A minibinder against a Fringe-like glycosyltransferase domain

An aspartate flanked by two more aspartates marks this site on a Fringe-like glycosyltransferase domain-containing protein from Pancrustacea. The structures and binding effects described here are model predictions, not experimental findings.

Target: MMKRYKFDWLVIADDDTIFSVARLLRLLSCYNPKDSIAIGERYGFRMWDTYHGYQYLTGGAGIVLSAPLVHEIIKPSVCDCPSATTPDDMYLFGLCLFRLGVKPVHSTMFHQARPSDYASAYLALQEPISFHKFWMIDPEVVYDEWFAEADSTLPKLPQHIEL

Starting 88-residue binder: MSRSRILIFIPKEDGDLEIEVIAVGDDGSEEPVAKITLKDGDLVIVITVDGVTVTVRLKPGLSINLARLISRAILYVQRLRRRRRRRR

Predicted structure:
């Protein structure tokens, strides 16, 4: 499946993560897609434990991977799960990235939670790219409030369109 | 407690316009849920919802907000998939 598509970036998200595509593309224009890059909201697990603590990207906020990194991850035996009890996000986007020598890039614009779970002054100082976890709130309302205007600008997509 | 994922492929900057959104189920199944391409000078948007596929073909010269269309297609698919998970 993936070998049929020529892509620069892969975005992996939960089925209740929402994005501003325009803001996402603007962020990605700051990075070289030929480098091995992983971007998202970075969390720490057991950082008090020097042998087992590590940083990882939380899947709920959405995770962006460059194509070279995707191709490394899918190689046989590179990112095999170490146990049935290891959460997939923490292994794949934490331990496996560490094993590949890839330090996850933290972005404050990716959010594991919904807008009401953050201080309004904090969100007002940024241009959010993603929100997640829409218990008791309609994600379409959140999209209209936070993303619709930003997405009204033309995205930075391939310009090779002939009329 | 497995969860479904959405995969969004962003094309190369100098490549053909082709954005594909794939939902990945708990069993590893892949379901193409949205695809946006340029075909014969027309913008073709294909959205698949609950096994029903809708194709929209837009003529050149129309003002199209591509980012909003993609974002809303993803939202719509996510809403339908959440309803399927809650259905018993």
């Amino acid at each position: 499946m993936m070998k049929r598509y020529k892509f620069d970036w892969l975005v992996i998200a939960d089925d209740d993560t929402i994005f501003s595509v325009a803001r996402l593309l603007r962020l990605l224009s700051c990075y070289n897609p030929k480098d091995s890059i992983a971007i998202g909201e970075r969390y720490g697990f057991r950082m008090w434990d020097t042998y087992h603590g590590y940083q990882y990207l939380t899947g709920g906020a959405g995770i962006v991977l460059s194509a070279p990194l995707v191709h490394e991850i899918i190689k046989p035996s590179v990112c095999d799960c170490p146990s049935a009890t290891t959460p997939d996000d923490m292994y794949l986007f934490g331990l496996c990235l560490f094993r590949l020598g890839v330090k996850p890039v933290h972005s404050t614009m990716f959010h594991q939670a919904r807008p009401s779970d953050y201080a309004s002054a904090y969100l007002a100082l940024q241009e959010p790219i993603s929100f997640h976890k829409f218990w008791m709130i309609d994600p379409e309302v959140v999209y209209d409030e936070w993303f619709a205007e930003a997405d009204s600008t033309l995205p930075k997509l391939p310009q090779h369109i002939e009329l | 407690m497995s969860r479904s994922r959405i995969l969004i492929f962003i094309p190369k900057e100098d490549g053909d316009l082709e954005i594909e959104v794939i939902a990945v189920g708990d069993d590893g199944s892949e379901e193409p849920v949205a695809k946006i391409t340029l075909k014969d000078g027309d913008l073709v948007i294909v959205i698949t919802v609950d096994g029903v596929t809708v194709t929209v073909r837009l003529k050149p010269g129309l003002s199209i907000n591509l980012a909003r269309l993609i974002s809303r297609a993803i939202l719509y698919v996510q809403r339908l998939r959440r309803r399927r998970r809650r259905r018993r």

That aspartate is the target's Asp15. The binder's first strand pairs with the target strand leading up to it, while the binder's helix runs past the target's Val21, Tyr143 and Asp151. Each variant alters the incumbent, the best design so far, and is judged against it.

I'd call p.Leu66Tyr + p.Arg85Gln neutral for predicted binding. At the start of the helix, Leu66 rests against the target's Leu157, which tyrosine only grazes. Near the far end, glutamine replaces Arg85's salt bridge to the target's Asp15 with a hydrogen bond. Neither original contact appears essential, and the incumbent stays.

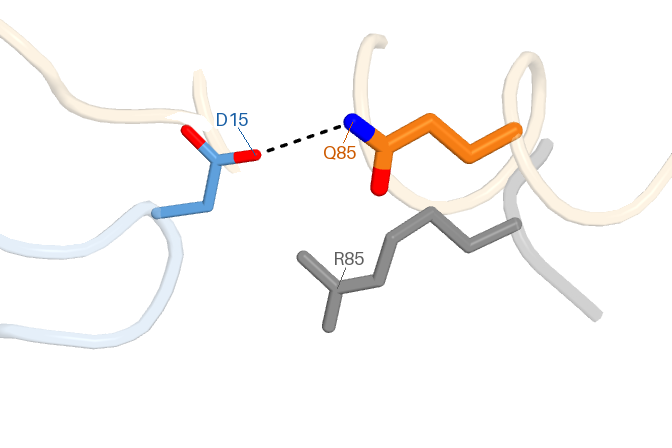
The p.Arg85Gln site with the target's Asp15, showing the old side chain in gray, the new in orange and the target in blue. Here and below, any dashes link polar atoms that lie close in one sampled model; the text counts only contacts that most of the models share.

After p.Leu75Lys + p.Arg79His, modelled binding deteriorates, and the variant is dropped. In the incumbent's helix, Leu75 sits against the target's Ile18, Pro139 and Tyr143, and Arg79 forms a salt bridge with its Glu140. The variant cannot be placed reliably. A charge in a nonpolar patch could be responsible, as could a shorter, mostly neutral histidine facing the glutamate.

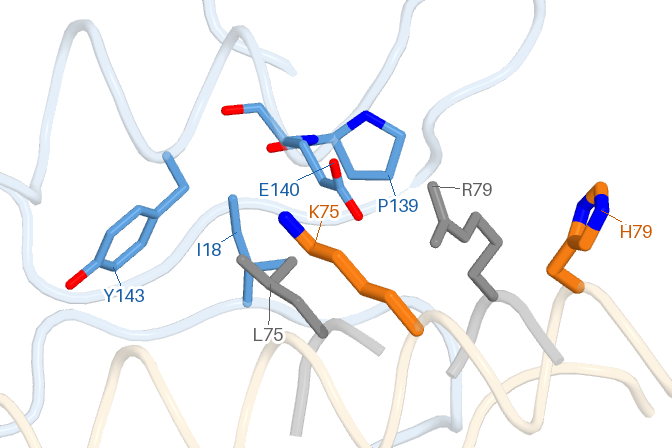
The p.Leu75Lys + p.Arg79His variant laid onto the earlier pose, with the target's Ile18, Pro139, Glu140 and Tyr143.

If p.Leu75Ile is engineered into the binder, the target is expected to find it an essentially unchanged partner. Isoleucine keeps leucine's contacts with the target's Ile18 and Tyr143 but misses Pro139. Nonpolar character probably matters more here than exact shape. Leucine stays.

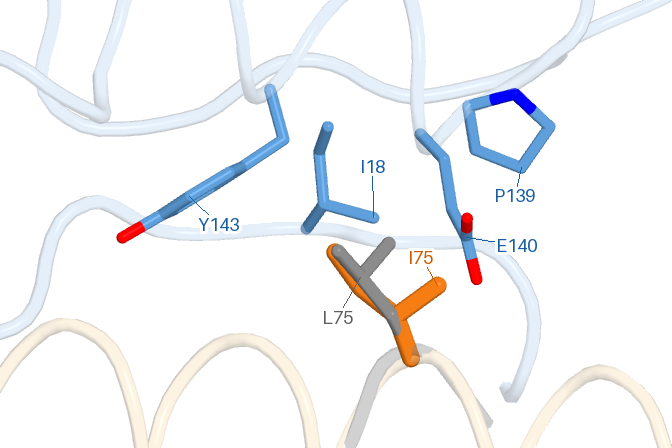
The p.Leu75Ile site with the target's Ile18, Pro139, Glu140 and Tyr143.

What p.Phe9Ile + p.Arg86Thr does to predicted binding is weaken it, so both are discarded. Phe9, on the first strand, lies against the target's Met2, Phe7 and Leu10, whereas Arg86, in the helix, has no lasting contact. No trustworthy binding position emerges for the variant. Losing the aromatic ring is the likelier cause, though the pair is not separated.

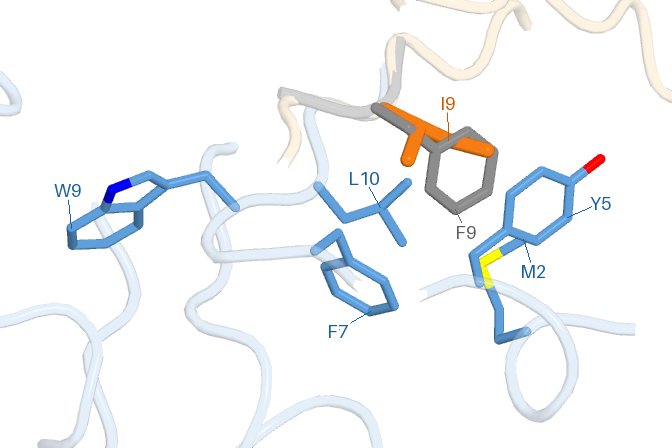
The p.Phe9Ile site with the target's Met2, Tyr5, Phe7, Trp9 and Leu10.

I'd rate p.Ser4Arg + p.Arg81Lys neutral for computed binding. Loop position 4 holds the target's Asp15 through a backbone hydrogen bond and close contact with either side chain. In the helix, lysine gains a salt bridge to Asp15, which Arg81 only brushes, while the binder's Leu75 loses the target's Ile18. The new bridge brings no net gain, and the incumbent stands.

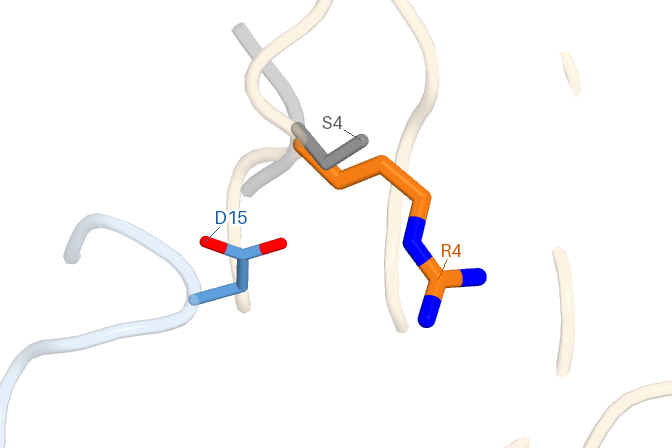
The p.Ser4Arg site with the target's Asp15.

With p.Leu7Met + p.Pro32Glu, predicted binding improves, making this the incumbent. On the first strand, Leu7 touches the target's Leu10 and Ile12, and methionine keeps only Leu10. Position 32, on the third strand, has no stable contact either way. The binder's Arg5 and Ile6 gain the target's Ala13, while its Arg3 and Phe9 lose some packing. These contacts do not clearly explain the gain.

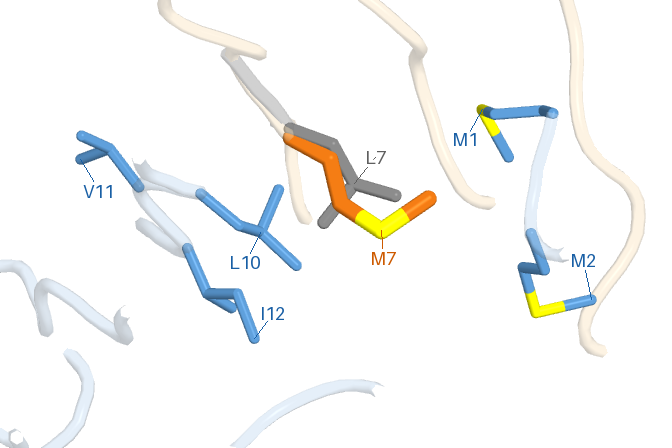
The p.Leu7Met site with the target's Met1, Met2, Leu10, Val11 and Ile12.

Given p.Ala67Pro, the target is predicted to find the binder a tighter partner, and the substitution is kept. In the incumbent, Ala67 touches the target's Val21 and Ala22; proline retains both and also reaches Asp151. Proline suits the first turn of a helix, where no backbone hydrogen bond donor is needed, so it may stiffen this end while filling more space.

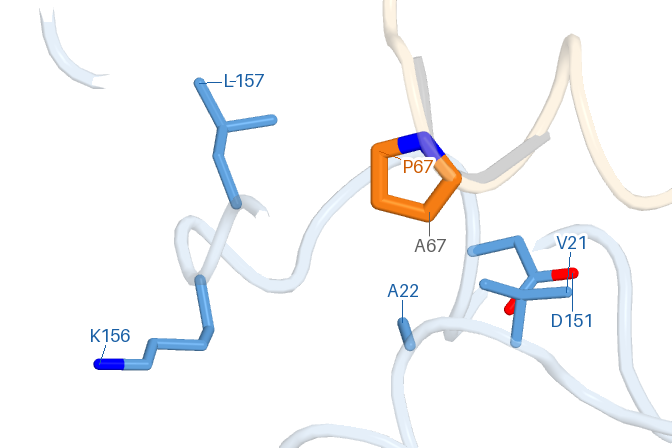
The p.Ala67Pro site with the target's Val21, Ala22, Asp151, Lys156 and Leu157.

What p.Pro11Lys + p.Glu30Gln does to modelled binding is strengthen it, and both carry forward. Pro11, on the first strand, touches the target's His160. Lysine instead lies along its Lys6 and Phe7, taking over from the binder's Lys12, which gains a backbone hydrogen bond to the target's Asp8. On the third strand, Glu30 has no steady partner and glutamine merely skims the target's Met1. Removing proline may ease strand pairing, but neither substitution is tested alone.

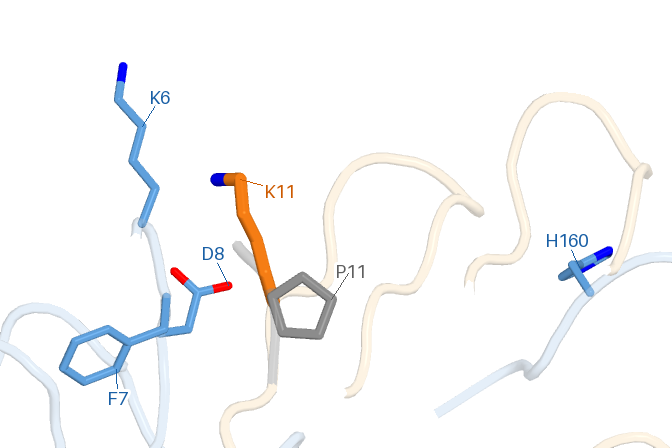
The p.Pro11Lys site with the target's Lys6, Phe7, Asp8 and His160.

I'd call p.Phe9Tyr + p.Ser71Ile a loser for predicted binding, and it is set aside. Tyrosine preserves Phe9's contacts with the target's Phe7 and Leu10. In the helix, Ser71 hydrogen-bonds to the target's Asp151 and Val21 backbone; isoleucine can do neither and lies against its Ile18 and Tyr143. The binder's Arg68 also shifts from the target's Asp151 and Ser152 to Tyr143 and Asp144. The missing serine hydroxyl is my main suspect, though tyrosine is not cleared.

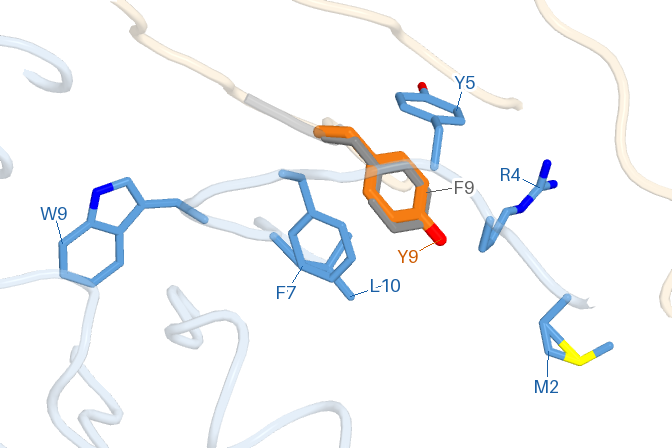
The p.Phe9Tyr site with the target's Met2, Arg4, Tyr5, Phe7, Trp9 and Leu10.

Following p.Ile8Tyr + p.Lys35Arg, computed binding improves, giving a new incumbent. On the first strand, tyrosine keeps Ile8's backbone pairing with the target's Val11 and its contact with Phe19, and also packs against Val11. Position 35, on the third strand, makes no consistent contact before or after. The binder shifts, its Arg82 engaging the target's Asp15 as its Arg81 loses a salt bridge there. The broad ring plausibly covers this nonpolar surface better.

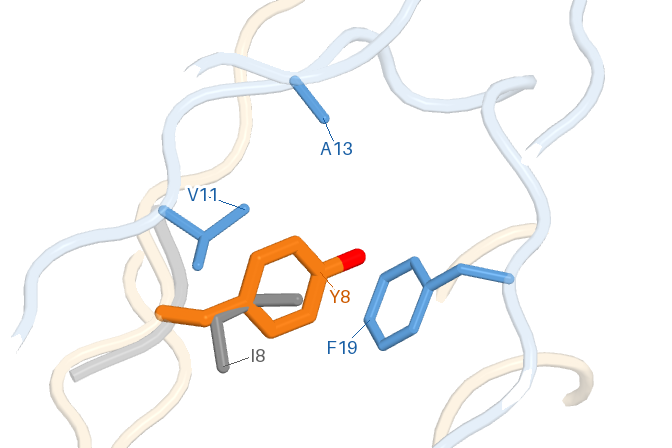
The p.Ile8Tyr site with the target's Val11, Ala13 and Phe19.

If p.Tyr8Ile + p.Lys12Gln is introduced, the target should find the binder a looser partner in the model. Isoleucine gives up the side-chain contact with the target's Val11. Further along the strand, glutamine keeps Lys12's backbone bond to the target's Asp8 but not its contact with Leu25. The binder's Arg82 also releases the target's Asp15. Either loss of packing could contribute, and the incumbent remains.

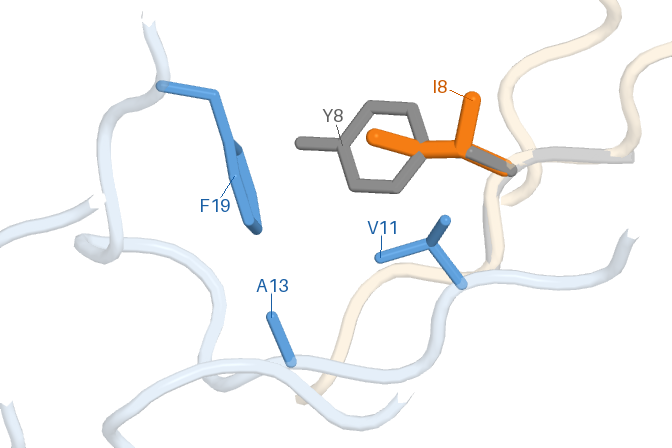
The p.Tyr8Ile site with the target's Val11, Ala13 and Phe19.

What p.Leu38Ala + p.Ile70Val does to expected binding is weaken it, so neither is adopted. In the helix, Ile70 reaches the target's Val21, which the shorter valine does not. Position 38, on the third strand, has no steady target contact as either residue, though trimming it could loosen the binder's own fold. The binder moves, and its Arg82 leaves the target's Asp15.

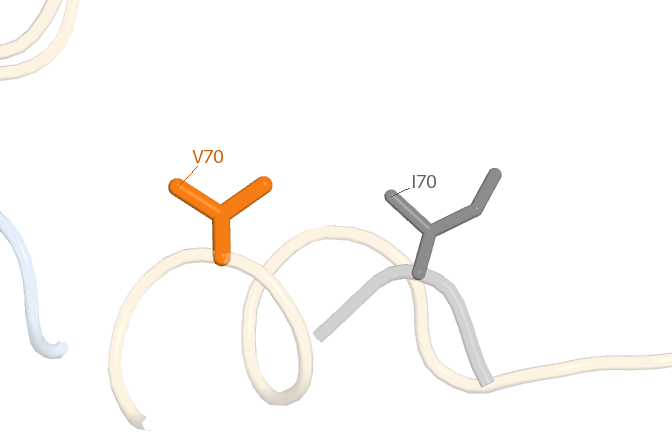
The p.Ile70Val site, with the old binder laid onto the new pose and no target residue close enough to draw.

I'd judge p.Ile6Val + p.Glu20Ser neutral for modelled binding. On the first strand, valine preserves Ile6's backbone pairing with the target's Ala13 and contact with Asp15. On the second, Glu20 grazes the target's Lys3, whereas serine meets its Tyr5, as the binder's Ile22 and Glu32 now do too. These gains may offset the contacts that the binder's Gln78 and Arg82 lose with the target's Asp15. The incumbent holds.

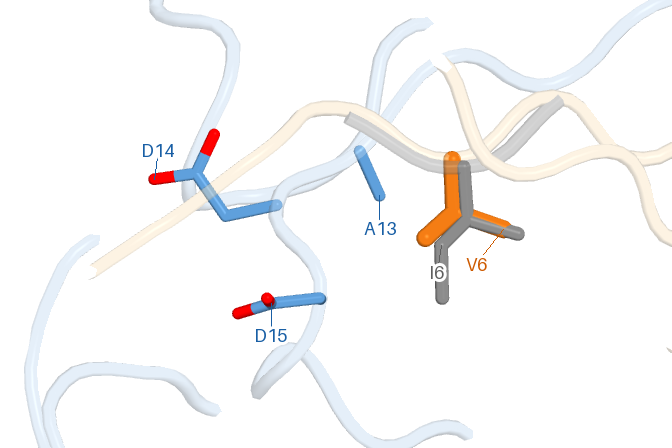
The p.Ile6Val site with the target's Ala13, Asp14 and Asp15.

With p.Tyr8Ile alone, predicted binding deteriorates, and tyrosine stays. Backbone pairing and contact with the target's Phe19 survive, but packing on its Val11 goes, and the binder's Arg82 again releases the target's Asp15. New contacts with the target's Ala13 do not compensate. This isolates a benefit of tyrosine over isoleucine, probably from its wider reach.

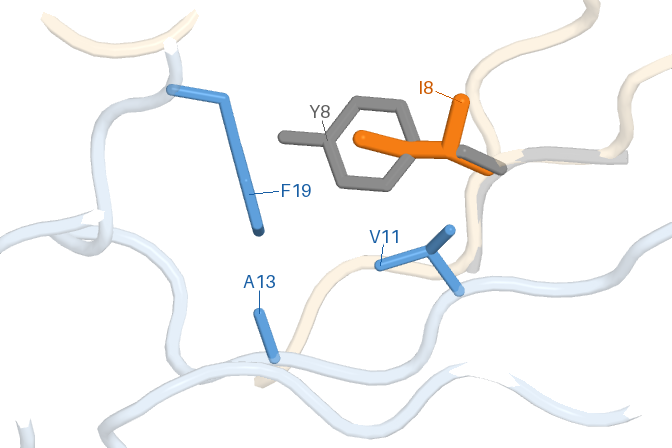
The lone p.Tyr8Ile substitution with the target's Val11, Ala13 and Phe19.

If p.Ile10Ala + p.Lys12Pro is built in, the target is predicted to find the binder a comparable partner. Alanine keeps Ile10's backbone bonds to the target's Asp8 and Trp9. Proline loses Lys12's backbone bond to Asp8, but keeps the target's Leu25 and adds Trp9, perhaps an even trade. Neither is carried forward.

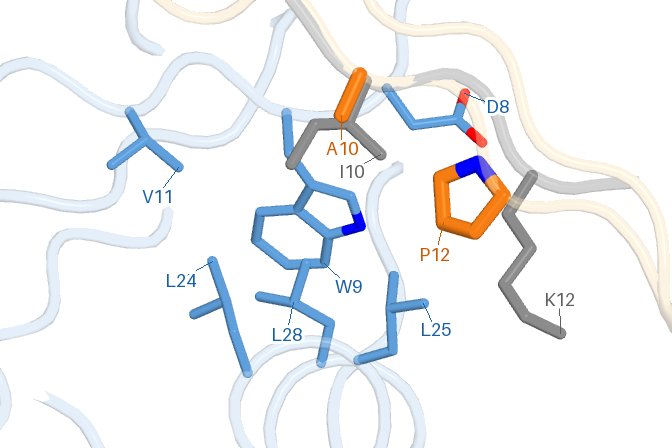
The p.Ile10Ala + p.Lys12Pro sites with the target's Asp8, Trp9, Val11, Leu24, Leu25 and Leu28.

The best design overall carries p.Leu7Met + p.Ile8Tyr + p.Pro11Lys + p.Glu30Gln + p.Pro32Glu + p.Lys35Arg + p.Ala67Pro. It is predicted to bind far better than the starting design, through a confidently modelled interface.

Final binder: MSRSRIMYFIKKEDGDLEIEVIAVGDDGSQEEVARITLKDGDLVIVITVDGVTVTVRLKPGLSINLPRLISRAILYVQRLRRRRRRRR

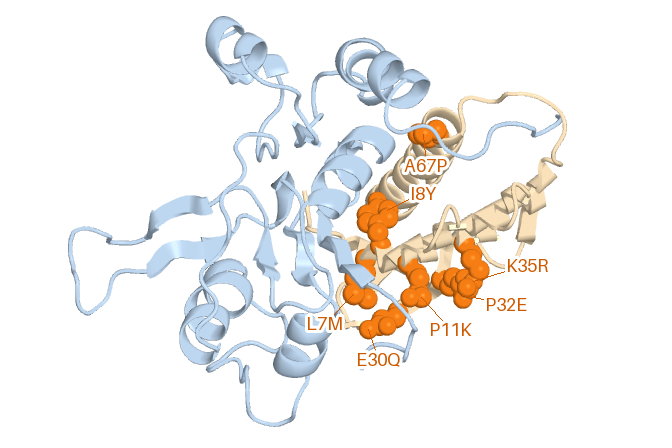
The whole final complex, with the target pale blue, the binder pale orange and side chains that differ from the start as orange spheres.

The predictions favor a binder strand that pairs along the target from Asp8 to Asp15. On that strand they favor tyrosine at position 8, over the target's Val11 and Phe19, and are consistent with phenylalanine at 9, against its Phe7 and Leu10. The binder's Lys11, which finally forms a salt bridge with the target's Asp8, and Met7 each arrive in a successful pair. Binder positions 4, 6 and 10 bond through the backbone and appear more forgiving.

On the binder's helix, the predictions favor proline at 67 and, less directly, isoleucine at 70, a small hydrogen-bonding serine at 71, and leucine or isoleucine at 75. Binder arginines meet the target's acidic Asp14, Asp15, Asp89, Glu140 and Asp144, although adding or removing a salt bridge at Asp15 shows no net effect in the pairs tried. Isoleucine at binder position 8 is the clearest thing to avoid. Losing the ring at 9, shortening 70, placing a bulky nonpolar group at 71, charging 75 and replacing arginine at 79 also look unfavorable, but each is seen only alongside another substitution.